# Fitting a minibinder to a DUF4404 domain

A protein surface that mixes charged and nonpolar groups poses a chemical problem. Covering its nonpolar parts is favorable, but any charge or backbone polar group covered along with them loses contact with water and needs a new partner. The site considered here, on a DUF4404 domain-containing protein from Chlorobiaceae, is such a mixture, spread over helices and a short loop.

The binder is a helical miniprotein of 93 residues. Its structures and binding outcomes are all predictions, with no affinity measurements behind them.

Target sequence: MEKQKLQELLEELHKELEQTSAVDESTTERLEALKADIGRFVKNEASLEECDEGFQENLRDAVSDFEVQHPKLSMAIQYVLDNLARMGF

Starting binder sequence: HRKERRERLLLLILENAVEYVQYLAGRIANRYPDDIPEAIKRIREIVKNLVSELISDVVSEIGEDVEEEEIEEIREEVEEIYIELAEDIIKNQ

The binder's first helix meets the target's Met75, Gln78 and Glu67. Its second helix runs past the target's loop at Val68 and His70 and on to Pro71 and Lys72. Each mutant is made from the parent sequence, meaning the best design so far, and is compared with it.

## The first helix beside target Pro71 and Met75

We begin by changing the binder's leucine 24 to histidine. In the starting design, this leucine rests against the target's Met75. The mutant comes out far ahead in the prediction. His24 lies against the target's Pro71 and forms a hydrogen bond to its backbone. Elsewhere, the binder's Glu19 gains a hydrogen bond to target Tyr79, and its Tyr20 reaches target Lys72. The likely advantage is that histidine can both cover a nonpolar surface and satisfy a backbone polar group, whereas leucine can only do the former. This mutant becomes the parent sequence.

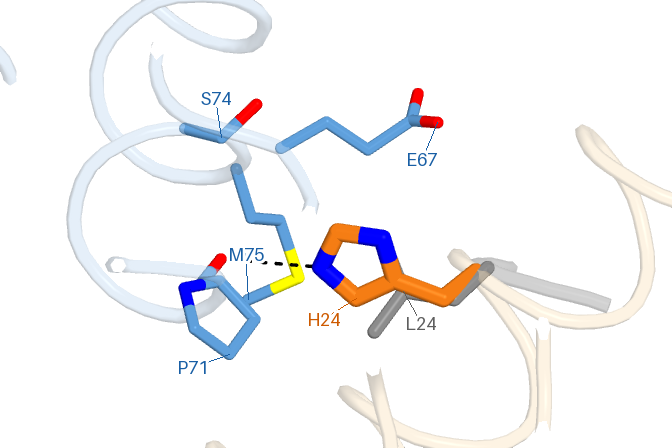
Leucine 24 to histidine, with the old side chain in gray, the new one in orange, and target Glu67, Pro71, Ser74 and Met75 in blue. Only one of the repeated predictions is pictured each time, with dashes for its possible hydrogen bonds; the text goes by what most predictions agree on, which may be fewer bonds.

The next mutant combines tyrosine 20 to leucine with leucine 54 to valine. The binder's Tyr20 lies against target Lys72 and Met75, while Leu54 meets Lys72 from the second helix. The pair scores about level with the parent sequence and is not kept. Leu20 retains both partners, but the shorter Val54 only grazes Lys72. In this combination, at least, a nonpolar side chain seems able to stand in for the aromatic ring.

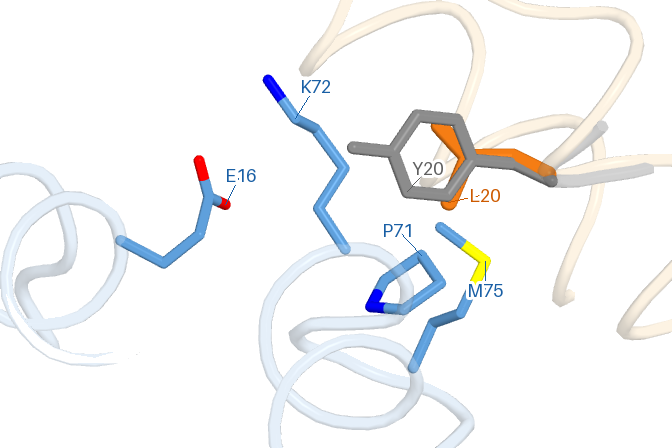
Tyrosine 20 to leucine, shown with target Glu16, Pro71, Lys72 and Met75.

## Along the binder's helices

Arginine 5 to threonine alters a residue near the start of the first helix that has no lasting contact with the target. Predicted binding is essentially unchanged. Thr5 makes no contact either, so the lost charge probably lies too far away to matter. Arg5 stays.

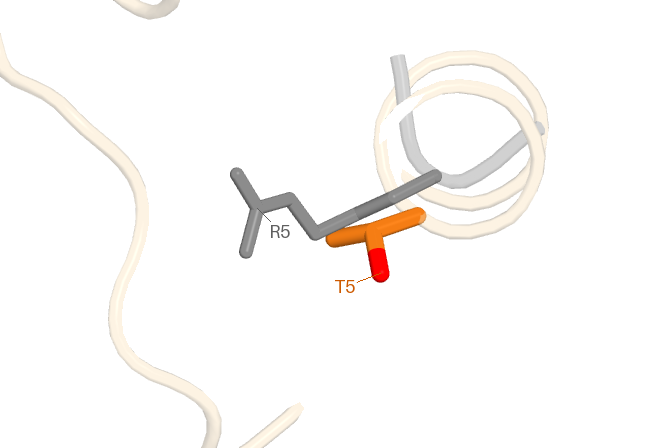
Arginine 5 to threonine, with no target residue near enough to draw.

Serine 60 to lysine adds a charge on the second helix, where the serine has no stable partner on the target. This mutant also ties with the parent sequence and is set aside. Lys60 finds no partner, and although the binder's Glu19 now touches target Met75, that brings no evident benefit.

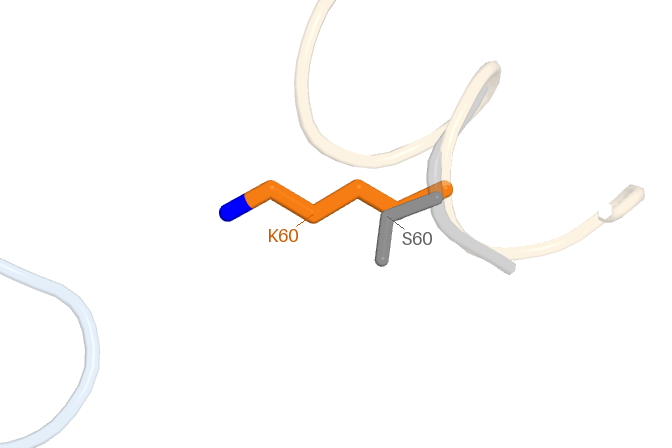
Serine 60 to lysine, with no target residue within drawing range.

## Facing target Glu67, Pro71 and Lys72

Now arginine 27 to leucine is paired with leucine 50 to phenylalanine. The binder's Arg27 forms a salt bridge with target Glu67 and a hydrogen bond to Gln78, and Leu50 sits against Pro71 and Lys72. Together the mutations are expected to hurt badly. The model cannot place this binder on the target with confidence, so there are no new contacts to interpret. Leucine cannot supply arginine's polar interactions, and phenylalanine may be too bulky, but their effects cannot be separated.

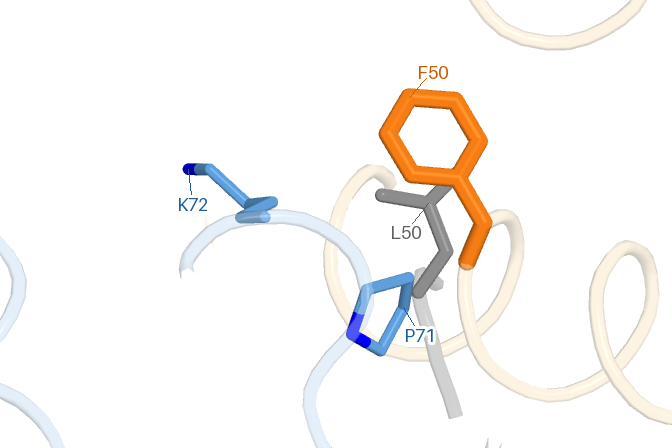
Leucine 50 to phenylalanine, shown with target Pro71 and Lys72.

Another mutant changes the same two residues, with arginine 27 to glutamate and leucine 50 to isoleucine. It scores below the parent sequence. Glu27 has no steady contact with the target, and Ile50 keeps Pro71 but loses Lys72. The binder's Glu53 also loses its hydrogen bond to the Lys72 backbone, while Glu19 picks up Met75. Replacing the positive partner of Glu67 with a negative charge is a plausible cause, though the altered shape at position 50 may contribute. Arg27 and Leu50 both remain.

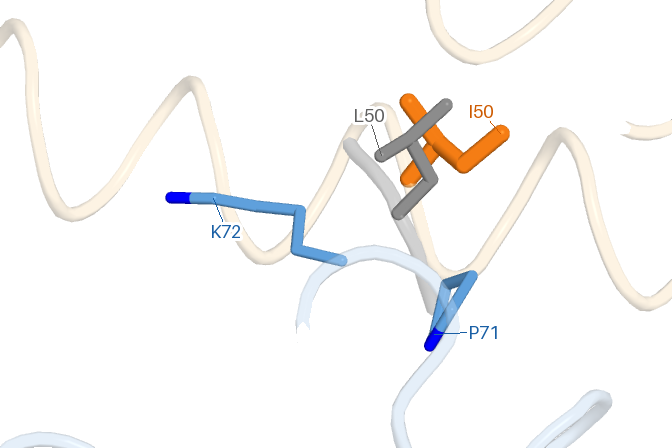
Leucine 50 to isoleucine, shown with target Pro71 and Lys72.

## Around target Met75 and Lys72

Tyrosine 20 to glutamate puts an acid in place of the binder ring that spans target Lys72 and Met75. This single mutation falls far behind in the prediction. Glu20 still touches Met75 but loses Lys72, despite their opposite charges. A carboxylate is costly to strip of water beside a methionine, and the target's nearby Glu16 may repel it. Together with the leucine result, this suggests that position 20 needs to provide nonpolar surface.

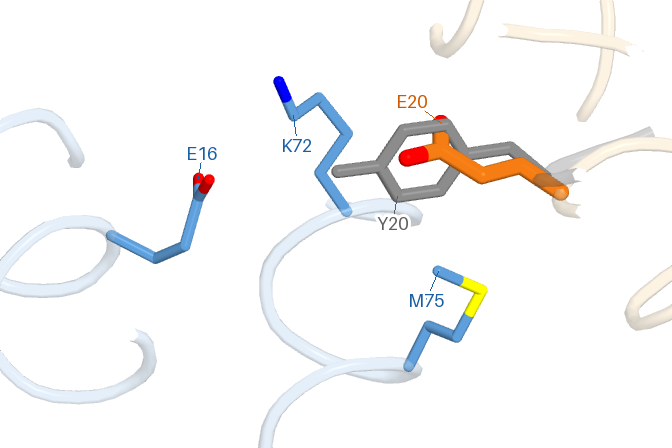
Tyrosine 20 to glutamate, shown with target Glu16, Lys72 and Met75.

Tyrosine 23 to asparagine comes together with leucine 50 to phenylalanine. The binder's Tyr23 covers target Met75 and Gln78, and Leu50 adjoins Pro71 and Lys72. The mutant scores far below the parent sequence, and no reliable bound arrangement emerges. Asparagine probably offers too little surface to replace the ring. However, Phe50 is present in both mutants so far that the model cannot place, so the loss cannot be assigned to position 23 alone.

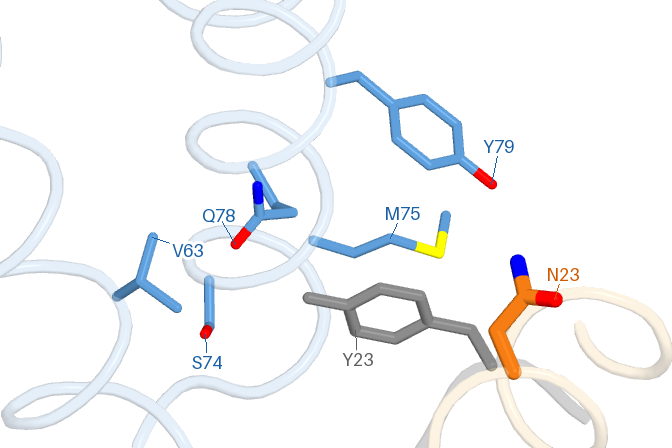
Tyrosine 23 to asparagine, overlaid on the parent sequence's pose, with target Val63, Ser74, Met75, Gln78 and Tyr79.

The following mutant enlarges two binder residues, through tyrosine 20 to tryptophan and aspartate 57 to glutamate. Tyr20 contacts target Lys72 and Met75, and Asp57 forms a salt bridge with Lys72. The prediction puts this pair well behind, by a large margin. Yet Trp20 keeps both partners and Glu57 keeps the salt bridge, with only the contact between binder Leu54 and Lys72 disappearing. Crowding around the lysine is possible, but the contacts do little to explain so large a drop.

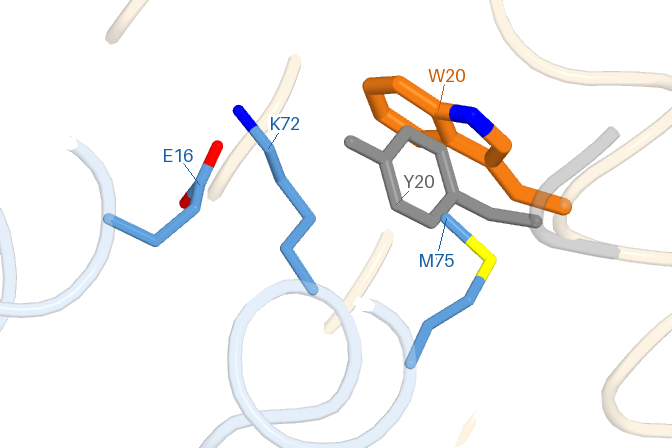
Tyrosine 20 to tryptophan, shown with target Glu16, Lys72 and Met75.

Leucine 50 to methionine and aspartate 57 to tryptophan both alter binder residues that meet target Lys72, the leucine by nonpolar contact and the aspartate by charge. This combination is expected to hurt severely. Met50 touches Pro71 but no longer Lys72, Trp57 merely brushes target Gln19, and binder Glu19 gains contact with Met75. The lysine thus loses a salt bridge and some of its cover at once, which probably accounts for the decline.

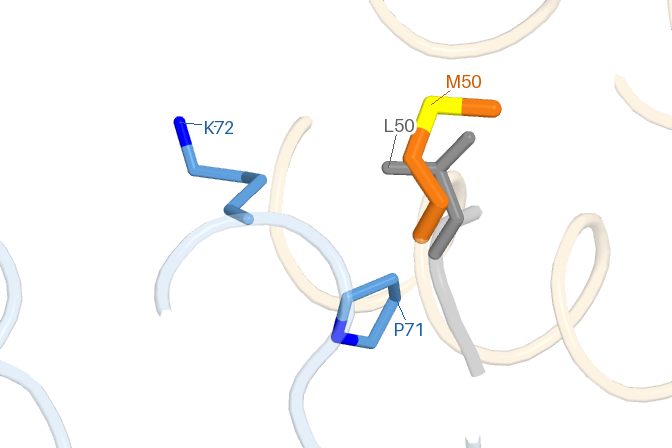
Leucine 50 to methionine, shown with target Pro71 and Lys72.

Tyrosine 20 to leucine returns, this time with leucine 54 to isoleucine. In the parent sequence, both residues touch target Lys72, and Tyr20 also touches Met75. The mutant comes out behind in the prediction. Leu20 keeps both partners and Ile54 scarcely reaches Lys72, much as in the earlier valine version that scored level. The contacts do not explain the difference, and Tyr20 and Leu54 are retained.

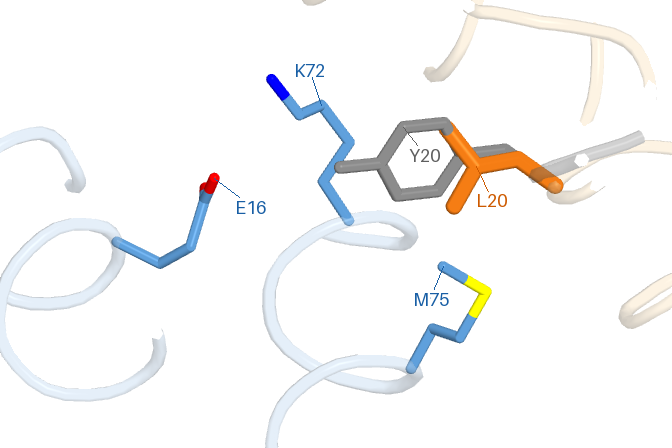
Tyrosine 20 to leucine, shown with target Glu16, Lys72 and Met75.

## The second helix and its neighbors

Glutamate 45 to lysine is combined with glutamate 53 to glycine. The binder's Glu45 leans on target Val68, while Glu53 runs along His70, Pro71 and Lys72 and forms a hydrogen bond to the Lys72 backbone. The pair is expected to hurt. Lys45 still meets Val68 and binder Glu19 gains Met75, but Gly53 has no lasting contact with the target. Glycine removes a well-connected side chain and also tends to destabilize helices, making it the likelier cause, although the charge reversal at position 45 is not tested separately.

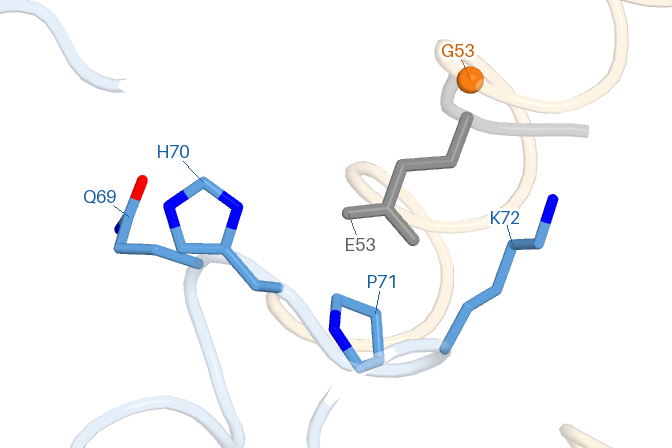
Glutamate 53 to glycine, shown with target Gln69, His70, Pro71 and Lys72.

Next comes isoleucine 28 to valine with leucine 54 to isoleucine. The binder's Ile28, on the first helix, only skims target Glu67, and Leu54 contacts Lys72. The prediction shows no real change, so the parent sequence stands. Val28 draws away from the target, and Ile54 makes only slight contact with Lys72. Ile54 is therefore tolerated here but not alongside Leu20, a reminder that a mutation's effect can depend on its company.

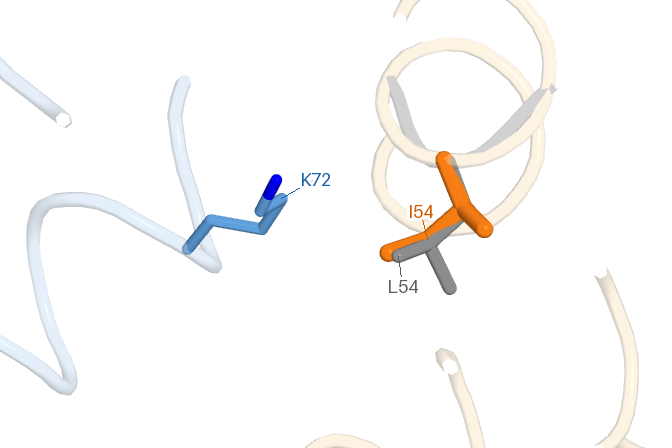
Leucine 54 to isoleucine, shown with target Lys72.

Lysine 48 to glutamate reverses a charge on the second helix, at a residue without a steady target contact. The mutant scores about the same as the parent sequence and is not adopted. Glu48 also lacks a partner, which suggests that charge matters little at this position.

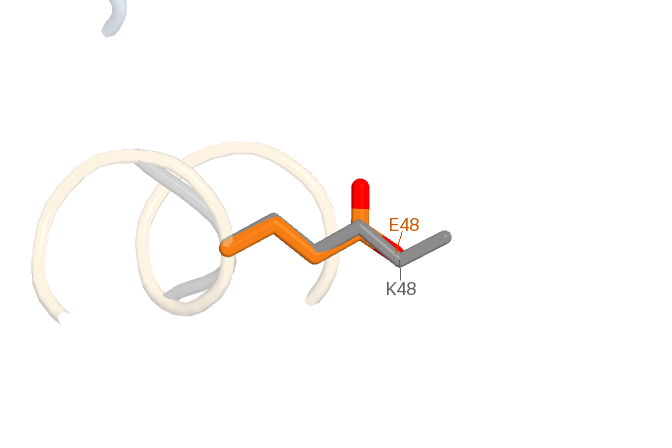
Lysine 48 to glutamate, with no target residue close enough to show.

## The first helix opposite target Glu67 and Pro71

Histidine 24 to phenylalanine changes the binder residue that lies against target Pro71 and bonds to its backbone. The mutant lands far behind in the prediction. Phe24 touches Pro71 and Glu67, but its ring cannot make the hydrogen bond. Since both leucine and phenylalanine fare much worse than histidine here, that polar interaction probably matters more than simply filling the space. His24 stays.

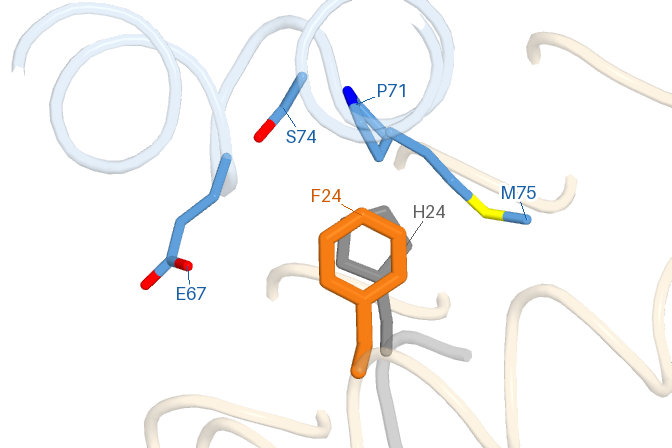
Histidine 24 to phenylalanine, shown with target Glu67, Pro71, Ser74 and Met75.

Isoleucine 28 to glutamine is paired with valine 58 to alanine. The binder's Ile28 lies just within reach of target Glu67, and Val58 has no stable contact with the target. This mutant scores above the parent sequence and replaces it. Gln28 forms a hydrogen bond to Glu67, Ala58 makes no contact, and binder Glu19 touches Met75. An amide suits a carboxylate better than a hydrocarbon does, so Gln28 is the likely source of the gain, though no mutant separates it from Ala58. The Glu19 contact is a weak explanation, because it also appears in mutants that tie or fall behind.

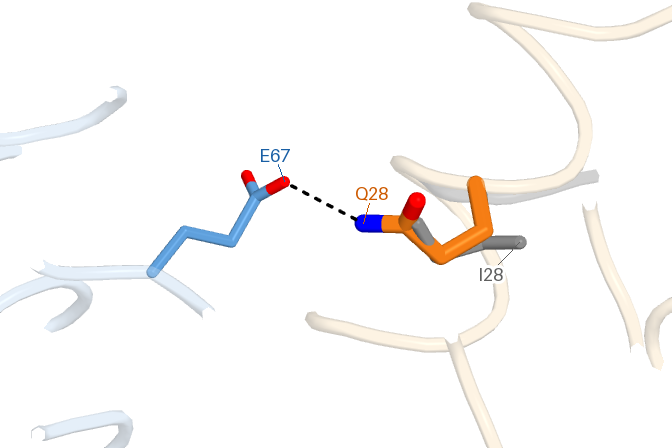
Isoleucine 28 to glutamine, shown with target Glu67.

## The whole interface

The best design carries leucine 24 to histidine, isoleucine 28 to glutamine and valine 58 to alanine. It comes out far ahead of the starting design in the prediction, and its interface is modelled with confidence.

Final binder sequence: HRKERRERLLLLILENAVEYVQYHAGRQANRYPDDIPEAIKRIREIVKNLVSELISDAVSEIGEDVEEEEIEEIREEVEEIYIELAEDIIKNQ

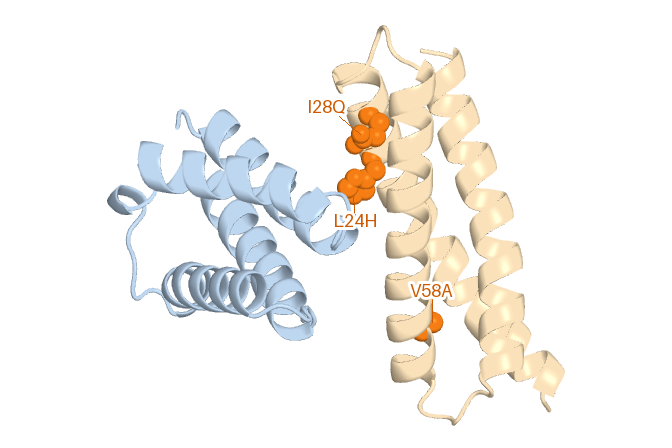
The final complex, with the target in pale blue, the binder in pale orange, and the side chains that differ from the start as orange spheres.

The predictions favor a binder that covers the target's Met75 and Pro71 while giving partners to the polar groups around them. The clearest preference is for histidine at binder position 24, which bonds to the Pro71 backbone. Tyr20 and Tyr23 cover Met75, with Glu19 alongside bonding to target Tyr79. Position 20 appears to need a largely nonpolar side chain, and leucine serves there in only one of the two combinations tried.

The target's Glu67 is best served in these models by positive charges and hydrogen-bond donors, supplied by binder Arg27, Arg31, Arg42 and Gln28. On the second helix, Glu45, Ile46 and Asn49 hold the loop at target Val68, and Leu50 fits against Pro71. Target Lys72 takes a backbone hydrogen bond from Glu53, nonpolar contact from Leu54 and a salt bridge from Asp57.

The predictions argue most directly against a purely nonpolar residue at position 24 and against glutamate at position 20. On the weaker evidence of paired mutations, they also disfavor removing Arg27, Tyr23 or Glu53, replacing Leu50, and adding bulk at positions 20 and 57. The changes tried at positions 5, 48 and 60, which make no steady contact with the target, leave predicted binding about where it was.